Interviewer: The target is the FDX-ACB domain of the phenylalanine--tRNA ligase beta subunit from Nitratidesulfovibrio vulgaris.

Target sequence: PVYPPVRRDITVAAPGSLQVGAVLDHILGLRLPLLCGVELIDVFEPEGKDERNLTFRMTFRHASRTLKDAEVDKERDKVAHSLVEKLPVRI

Starting nanobody: EVQLLESGGGLVQPGGSLRLSCAASGFTFSDYTMSWVRQAPGKGPEWVSGILADDGDTYYARSVKGRFTISRDNSKNTLYLQMNSLRAEDTAVYYCARVNKGGFGGFGLDGYDYRGQGTLVTVSS

The two are predicted to dock like this:
């Protein structure tokens, strides 16, 4: 049987020059044990700004058990903090 | 009721140091990732640093890495920010913020469900 995935979305404000692929590569490069997928699900470009909001959906799964929110939130928080630490994005 | 109370701000010369504190109450402090966020006059909020609930990993904005240190004392329900080598561009109101379980959001403080009133840090010669 397949255990249900848990999904978390994160939105970052990024300069127009930052490629989506760079963000995806960063997240995947963390090699987080519960993270099995990341996809861009929305782009919003506020008027009068040279930034855009990028929303990523992260899918978390474990092969043999149901995930608890706390362990998923730990990996989500690592993604969020590492993104703002290493890339020119804001949350 | 959740409360976050920042203190320790003030006027300091460039190159100086300050230590900010945030007293937390009304929730199980050790269960939450905590962050410092600052807002300079006329600008939007800027994330400064975060510290995870579980293993206590710390993260820093590029503009402050190497100069600021975030820490927490779960026995005292207190979050700290040691700020060294302060620069004029560090002038801002600094907020202690609790990361909500819905995660981080886009512009502003969407990823935080509570923040304090803030403490003003002014770096001026």
């Amino acid at each position: 049987p397949v255990y249900p995935p848990v999904r978390r979305d994160i939105t970052v404000a990024a300069p127009g020059s930052l490629q989506v692929g760079a963000v995806l590569d960063h997240i995947l490069g963390l090699r987080l044990p519960l993270l099995c997928g990341v996809e861009l699900i929305d782009v919003f470009e506020p008027e009068g700004k040279d930034e855009r909001n990028l929303t990523f959906r992260m899918t978390f799964r474990h092969a043999s058990r149901t995930l608890k929110d706390a362990e998923v939130d730990k990996e989500r928080d690592k993604v969020a903090h590492s993104l703002v630490e290493k890339l020119p994005v804001r949350i | 009721e959740v409360q976050l109370l920042e203190s320790g701000g003030g006027l300091v010369q460039p190159g100086g140091s300050l230590r900010l504190s945030c007293a937390a109450s009304g929730f199980t402090f050790s269960d939450y990732t905590m962050s410092w966020v600052r807002q300079a006059p006329g600008k939007g909020p800027e994330w400064v640093s975060g510290i995870l609930a579980d293993d206590g990993d710390t993260y820093y904005a590029r503009s402050v890495k190497g100069r600021f240190t975030i820490s927490r004392d779960n026995s005292k329900n207190t979050l700290y920010l040691q700020m060294n080598s302060l620069r004029a561009e560090d002038t801002a109101v600094y907020y202690c913020a609790r990361v909500n379980k819905g995660g981080f959001g886009g512009f502003g403080l969407d990823g935080y469900d509570y923040r304090g009133q803030g403490t003003l840090v002014t770096v001026s010669s």

Designer: None of these binders has been made or assayed, so structures and outcomes alike are predictions.

Interviewer: Numbering sequentially along each chain, the first candidate carries D55S, G102D and F104H. What do the old residues touch?

Designer: The binder's Asp55 forms a salt bridge with target Lys74, Gly102 grazes Arg76, and Phe104 rests against Ile10, Asp77, Ala80, His81 and Ile91. The candidate ranks far worse than its parent, the starting design. It has no reliable pose, and the cost may lie in lost charge pairing, altered packing or both.

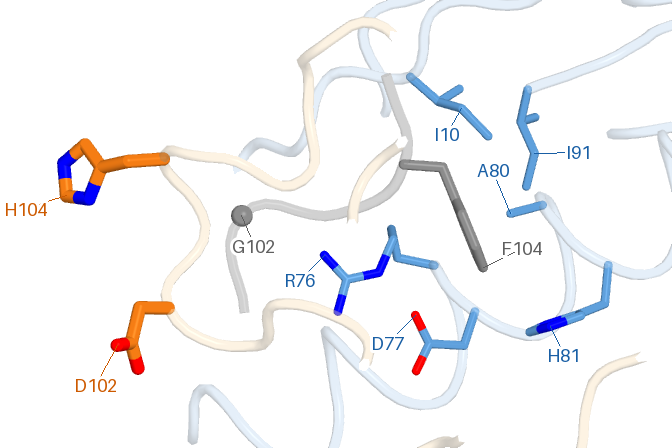
F104H and G102D overlaid on the parent's pose, with old side chains gray, new ones orange, and target Ile10, Arg76, Asp77, Ala80, His81 and Ile91 blue. Throughout, dashed lines are the polar contacts of just the one model drawn; some don't hold up in repeat predictions, and the text doesn't count them.

Interviewer: What about G111W, in CDR3?

Designer: Gly111 makes no lasting contact with the target. The mutation is strongly disfavored by the calculation. The binder's placement becomes uncertain, perhaps because this parent has no room there for a large ring.

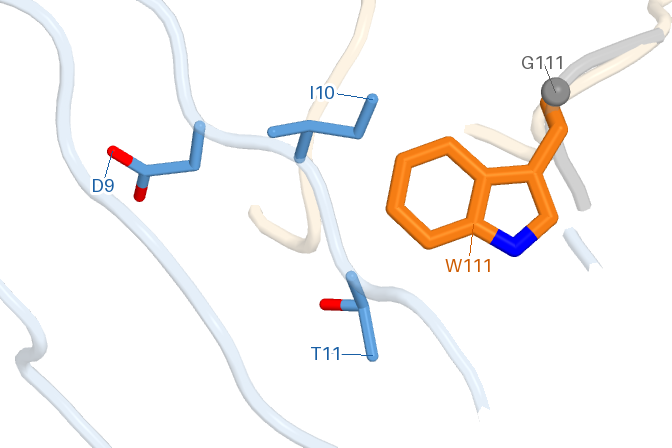
G111W overlaid on the parent's pose, with target Asp9, Ile10 and Thr11.

Interviewer: And L52D, Y59F and Y112A together?

Designer: In CDR2, Leu52 lies against target Asp77 and Lys78, and Tyr59 against His81, Ser82 and Glu85. The binder's Tyr112 brushes target Ile91. This candidate comes out far behind in the prediction, without a dependable pose. A carboxylate at 52 might repel Asp77, though any of the mutations could contribute.

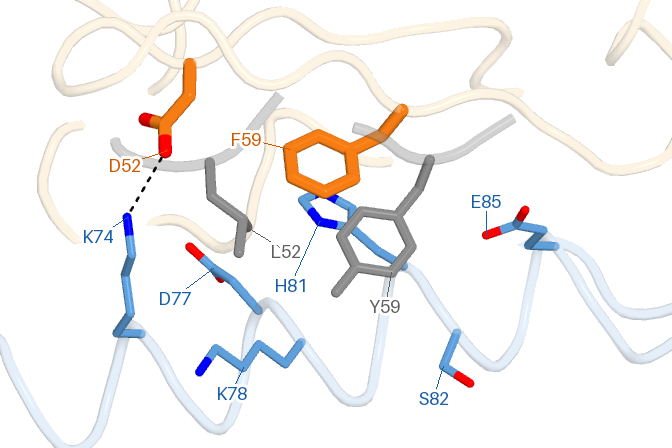
Y59F and L52D, with target Lys74, Asp77, Lys78, His81, Ser82 and Glu85.

Interviewer: How does D57W fare?

Designer: Asp57, in CDR2, only just reaches target Lys78. The tryptophan variant is a much poorer predicted binder. Its contacts are unresolved, but a small acid plausibly suits the nearby lysine better than a bulky ring does.

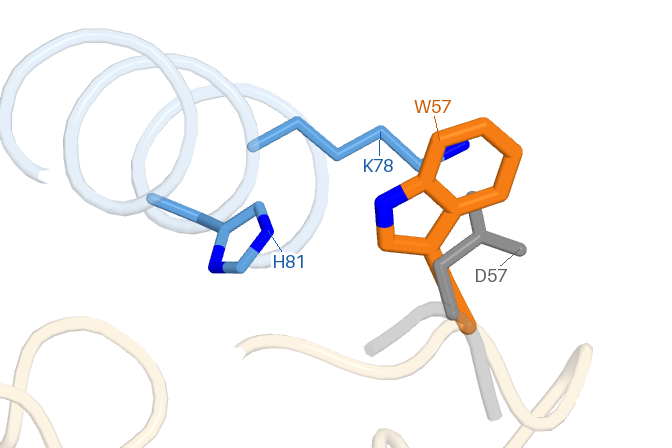
D57W, with target Lys78 and His81.

Interviewer: What happens with L52R?

Designer: It replaces the leucine lying against target Asp77 and Lys78, and is far inferior by the score. No trustworthy pose emerges. Arginine could in principle pair with Asp77, but it may be too long, or be repelled by target Lys74 and Lys78.

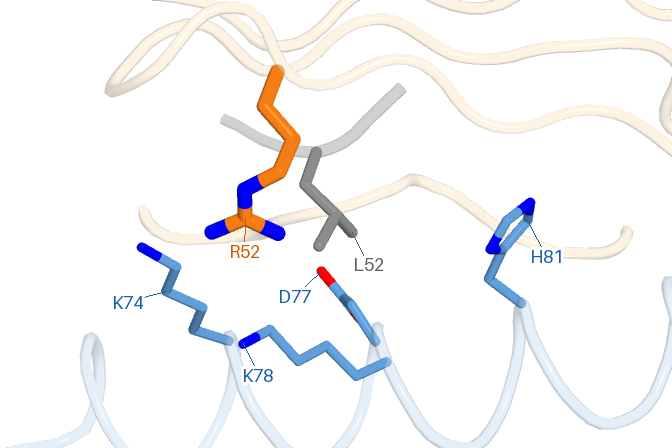
L52R, with target Lys74, Asp77, Lys78 and His81.

Interviewer: Take D57S, Y59V and G103M.

Designer: The binder's Asp57 and Gly103 lightly touch target Lys78 and Arg76, respectively, while Tyr59 covers His81, Ser82 and Glu85. The combination ranks much worse and cannot be placed with confidence. Valine may be too short to cover that stretch of helix, although its effect is not isolated.

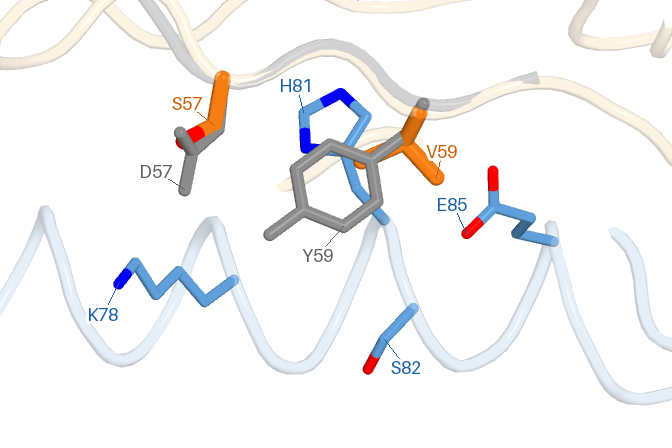
Y59V and D57S overlaid on the parent's pose, with target Lys78, His81, Ser82 and Glu85.

Interviewer: What of G50E, V99H and G105Q?

Designer: Each old residue makes glancing contact: Gly50 with target His81, Val99 with Asp77, and Gly105 with Thr11 and Ile91. The calculation heavily disfavors this candidate. With no settled pose, crowding by the larger side chains is only a guess.

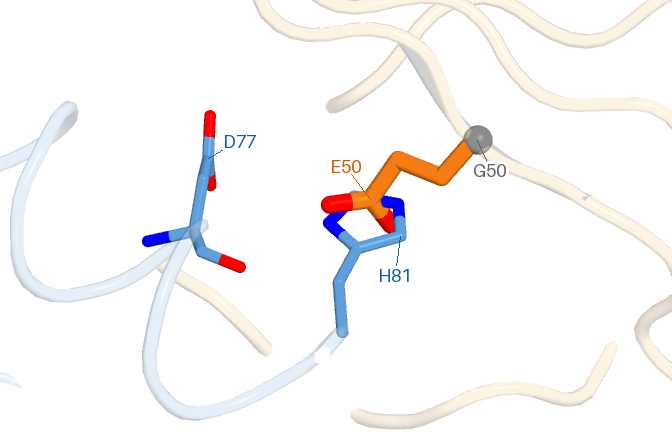
G50E overlaid on the parent's pose, with target Asp77 and His81.

Interviewer: And G102R, F104R and F107I, all in CDR3?

Designer: Gly102 skims target Arg76, Phe104 fills the patch around Ala80 and Ile91, and Phe107 leans on Ala13, Pro46 and Asn53. By the score, the result is greatly inferior, and its pose is uncertain. Added positive charge near target Arg76 may be part of the reason.

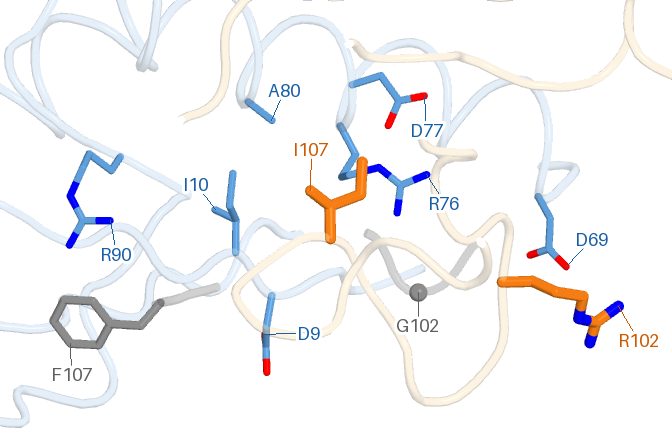
F107I and G102R overlaid on the parent's pose, with target Asp9, Ile10, Asp69, Arg76, Asp77, Ala80 and Arg90.

Interviewer: How about L52F?

Designer: The side chain against target Asp77 and Lys78 stays hydrophobic but becomes aromatic. It ranks far worse, leaving no reliable contacts to inspect. That suggests size and shape matter here, beyond being nonpolar.

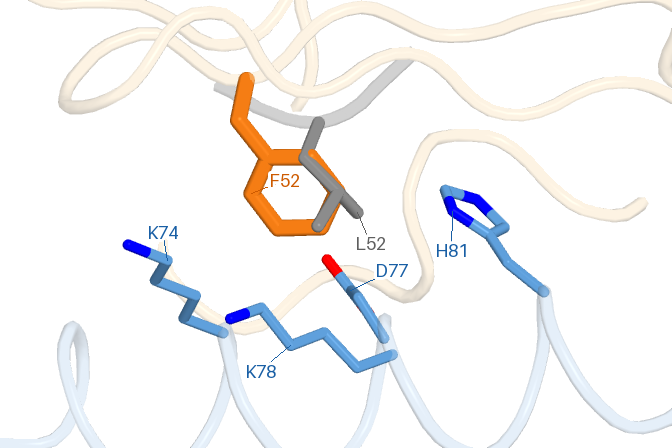
L52F, with target Lys74, Asp77, Lys78 and His81.

Interviewer: What do L52K, G106Y and F107Q do?

Designer: They replace that same leucine, a glycine grazing target Thr11 and Ile91, and the ring against target Ala13, Pro46 and Asn53. The prediction puts this candidate far behind, with no convincing placement. Lost hydrophobic packing or a less flexible CDR3 could each be responsible.

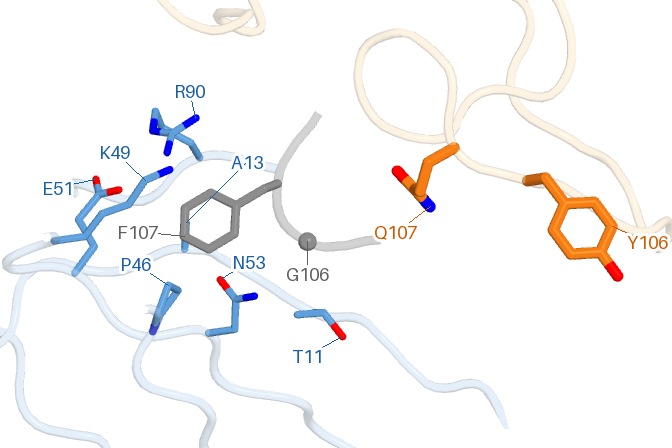
F107Q and G106Y overlaid on the parent's pose, with target Thr11, Ala13, Pro46, Lys49, Glu51, Asn53 and Arg90.

Interviewer: And S35G, in CDR1?

Designer: Ser35 makes only faint contact with target His81. This candidate is a much better predicted binder and becomes the parent. Gly35 has no steady target contact itself, but the binder's Tyr112 gains a hydrogen bond to His81. Removing the serine side chain may let its neighbors settle around that histidine.

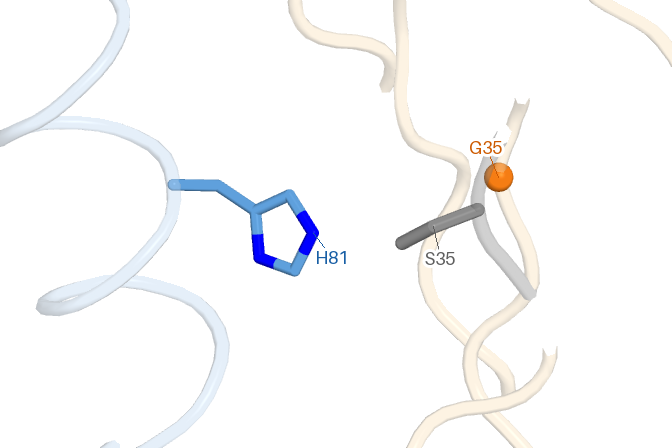
S35G, with target His81.

Interviewer: With Gly35 carried forward, what about G50Y, D55S and Y59S?

Designer: Gly50 sits at the edge of target His81, Asp55 pairs with Lys74, and Tyr59 spans His81, Ser82 and Glu85. The candidate ranks far worse than the new parent and lacks a credible pose. Bulk at 50, the missing acid and the missing ring are all possible causes.

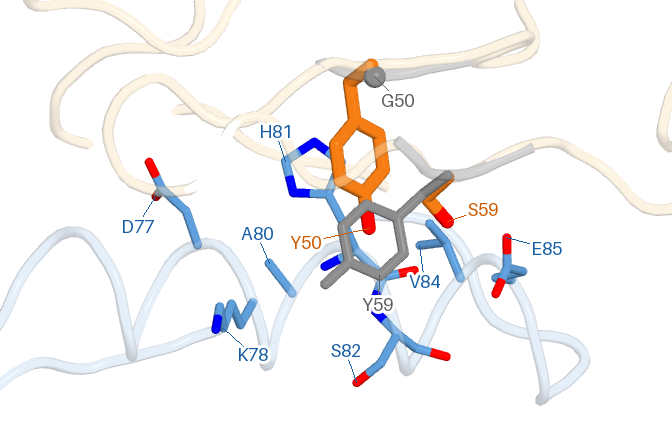
Y59S and G50Y overlaid on the parent's pose, with target Asp77, Lys78, Ala80, His81, Ser82, Val84 and Glu85.

Interviewer: What does D57Y do?

Designer: In this parent, Asp57 forms a salt bridge with target Lys78. Tyrosine is sharply disfavored by the calculation. Its placement is unclear, but like tryptophan it trades a compact negative charge for a ring, which probably suits the lysine less well.

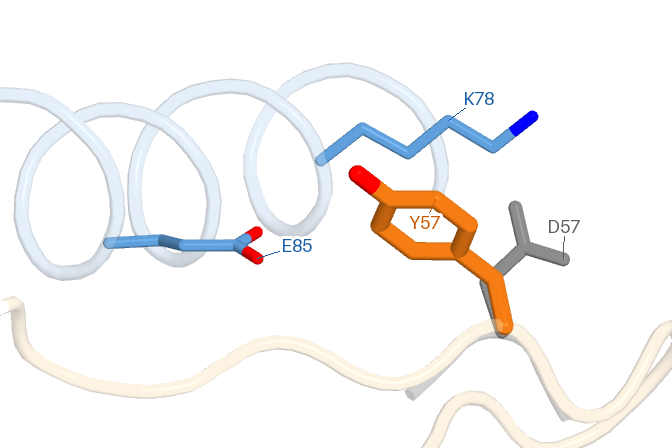
D57Y, with target Lys78 and Glu85.

Interviewer: Consider L52S, D54G and F104W.

Designer: Leu52 now contacts target Asp77, Lys78 and His81, and Asp54 lies against Lys74 in a salt bridge. The binder's Phe104 touches target Ile10, Arg76, Asp77, Ala80 and Ile91, with a backbone hydrogen bond to Thr11. This is a far poorer predicted binder, with no dependable pose. Trimming CDR2 may loosen its hold on the helix, and the tryptophan's share cannot be separated.

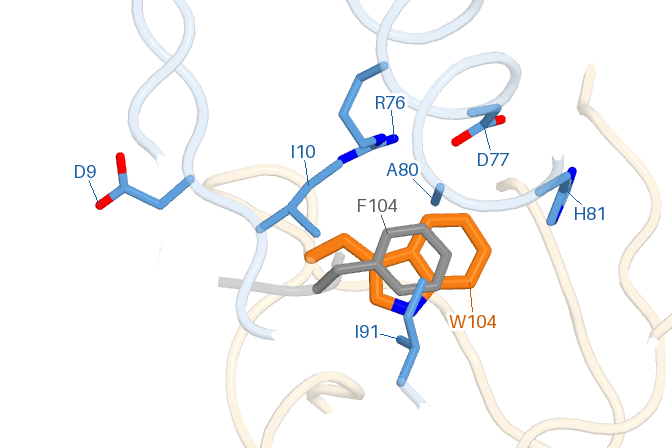
F104W, with target Asp9, Ile10, Arg76, Asp77, Ala80, His81 and Ile91.

Interviewer: What about N100Q, F104E and G111W?

Designer: Asn100 brushes target Arg76, Phe104 holds the patch just described, and Gly111 has no stable contact. The candidate comes out far ahead in the prediction and becomes the parent.

Trp111 nestles against target Ala80, His81, Val84 and Ile91, while Glu104 makes no steady contact. The binder's Gln100 and Gly102 form backbone hydrogen bonds to target Arg76 and Asp73, respectively, and its Trp47 now reaches Glu85. The hydrogen bonds from binder Gly105 to target Asp9 and from binder Tyr112 to target His81 disappear.

Trp111 takes over part of the surface Phe104 covered, so competition between the rings could explain why G111W alone ranks worse. That is an inference, since Gly35 and Gln100 also differ from that earlier candidate.

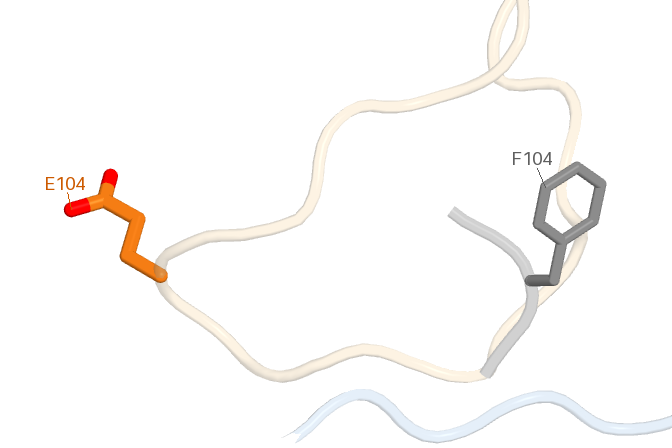
F104E, with the previous binder overlaid on the new pose and no target residue near enough to draw.

Interviewer: With those mutations retained, how does V99N fare?

Designer: Val99, in CDR3, lightly touches target Arg76, Asp77 and His81. The candidate is far inferior by the score. Asn99 still grazes Arg76 and Asp77, and the binder's Phe107 gains a backbone hydrogen bond with target Thr11, so the contacts hardly explain the drop. Valine may help support the loop's shape.

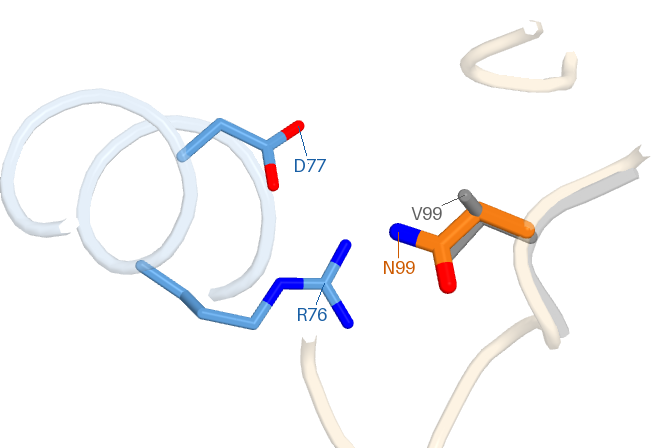
V99N, with the parent overlaid on the new pose beside target Arg76 and Asp77.

Interviewer: Which design ranks best overall?

Designer: The one carrying S35G, N100Q, F104E and G111W. It is a far better predicted binder than the start, with a confidently modelled interface.

Final sequence: EVQLLESGGGLVQPGGSLRLSCAASGFTFSDYTMGWVRQAPGKGPEWVSGILADDGDTYYARSVKGRFTISRDNSKNTLYLQMNSLRAEDTAVYYCARVQKGGEGGFGLDWYDYRGQGTLVTVSS

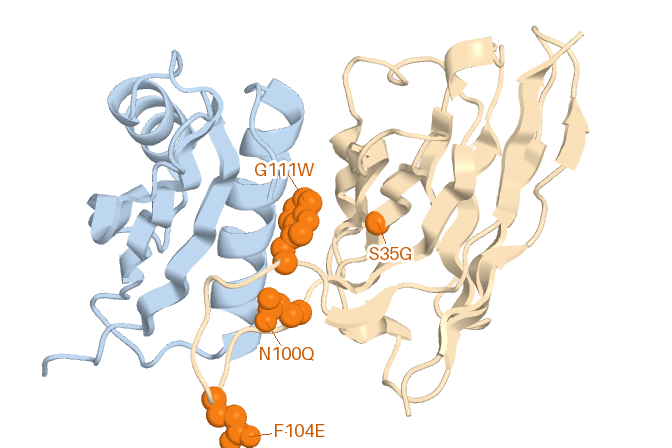
The whole final complex, with the target pale blue, the binder pale orange and side chains that differ from the start as orange spheres.

Interviewer: What does this target want from a binder?

Designer: The predictions favor matching both parts of its helical surface from Asp73 to Glu85. Along the charged stretch, binder Asp54 and Asp55 pair with target Lys74, Thr33 hydrogen-bonds to Asp77, and Leu52 fits against Asp77, Lys78 and His81. CDR3 adds backbone hydrogen bonds to target Asp73 and Arg76.

Farther along, they favor aromatic cover: binder Trp47 and Tyr59 around target His81 and Glu85, and Trp111 on Ala80, His81, Val84 and Ile91. That tryptophan is favored in the company of binder Gly35, Gln100 and Glu104, and the patch appears to have room for just one large CDR3 ring.

Single mutations in the binder support glycine over serine at 35, and argue against arginine or phenylalanine at 52, large aromatics in place of Asp57, and asparagine in place of Val99. Even positions that scarcely reach the target can matter greatly to predicted binding.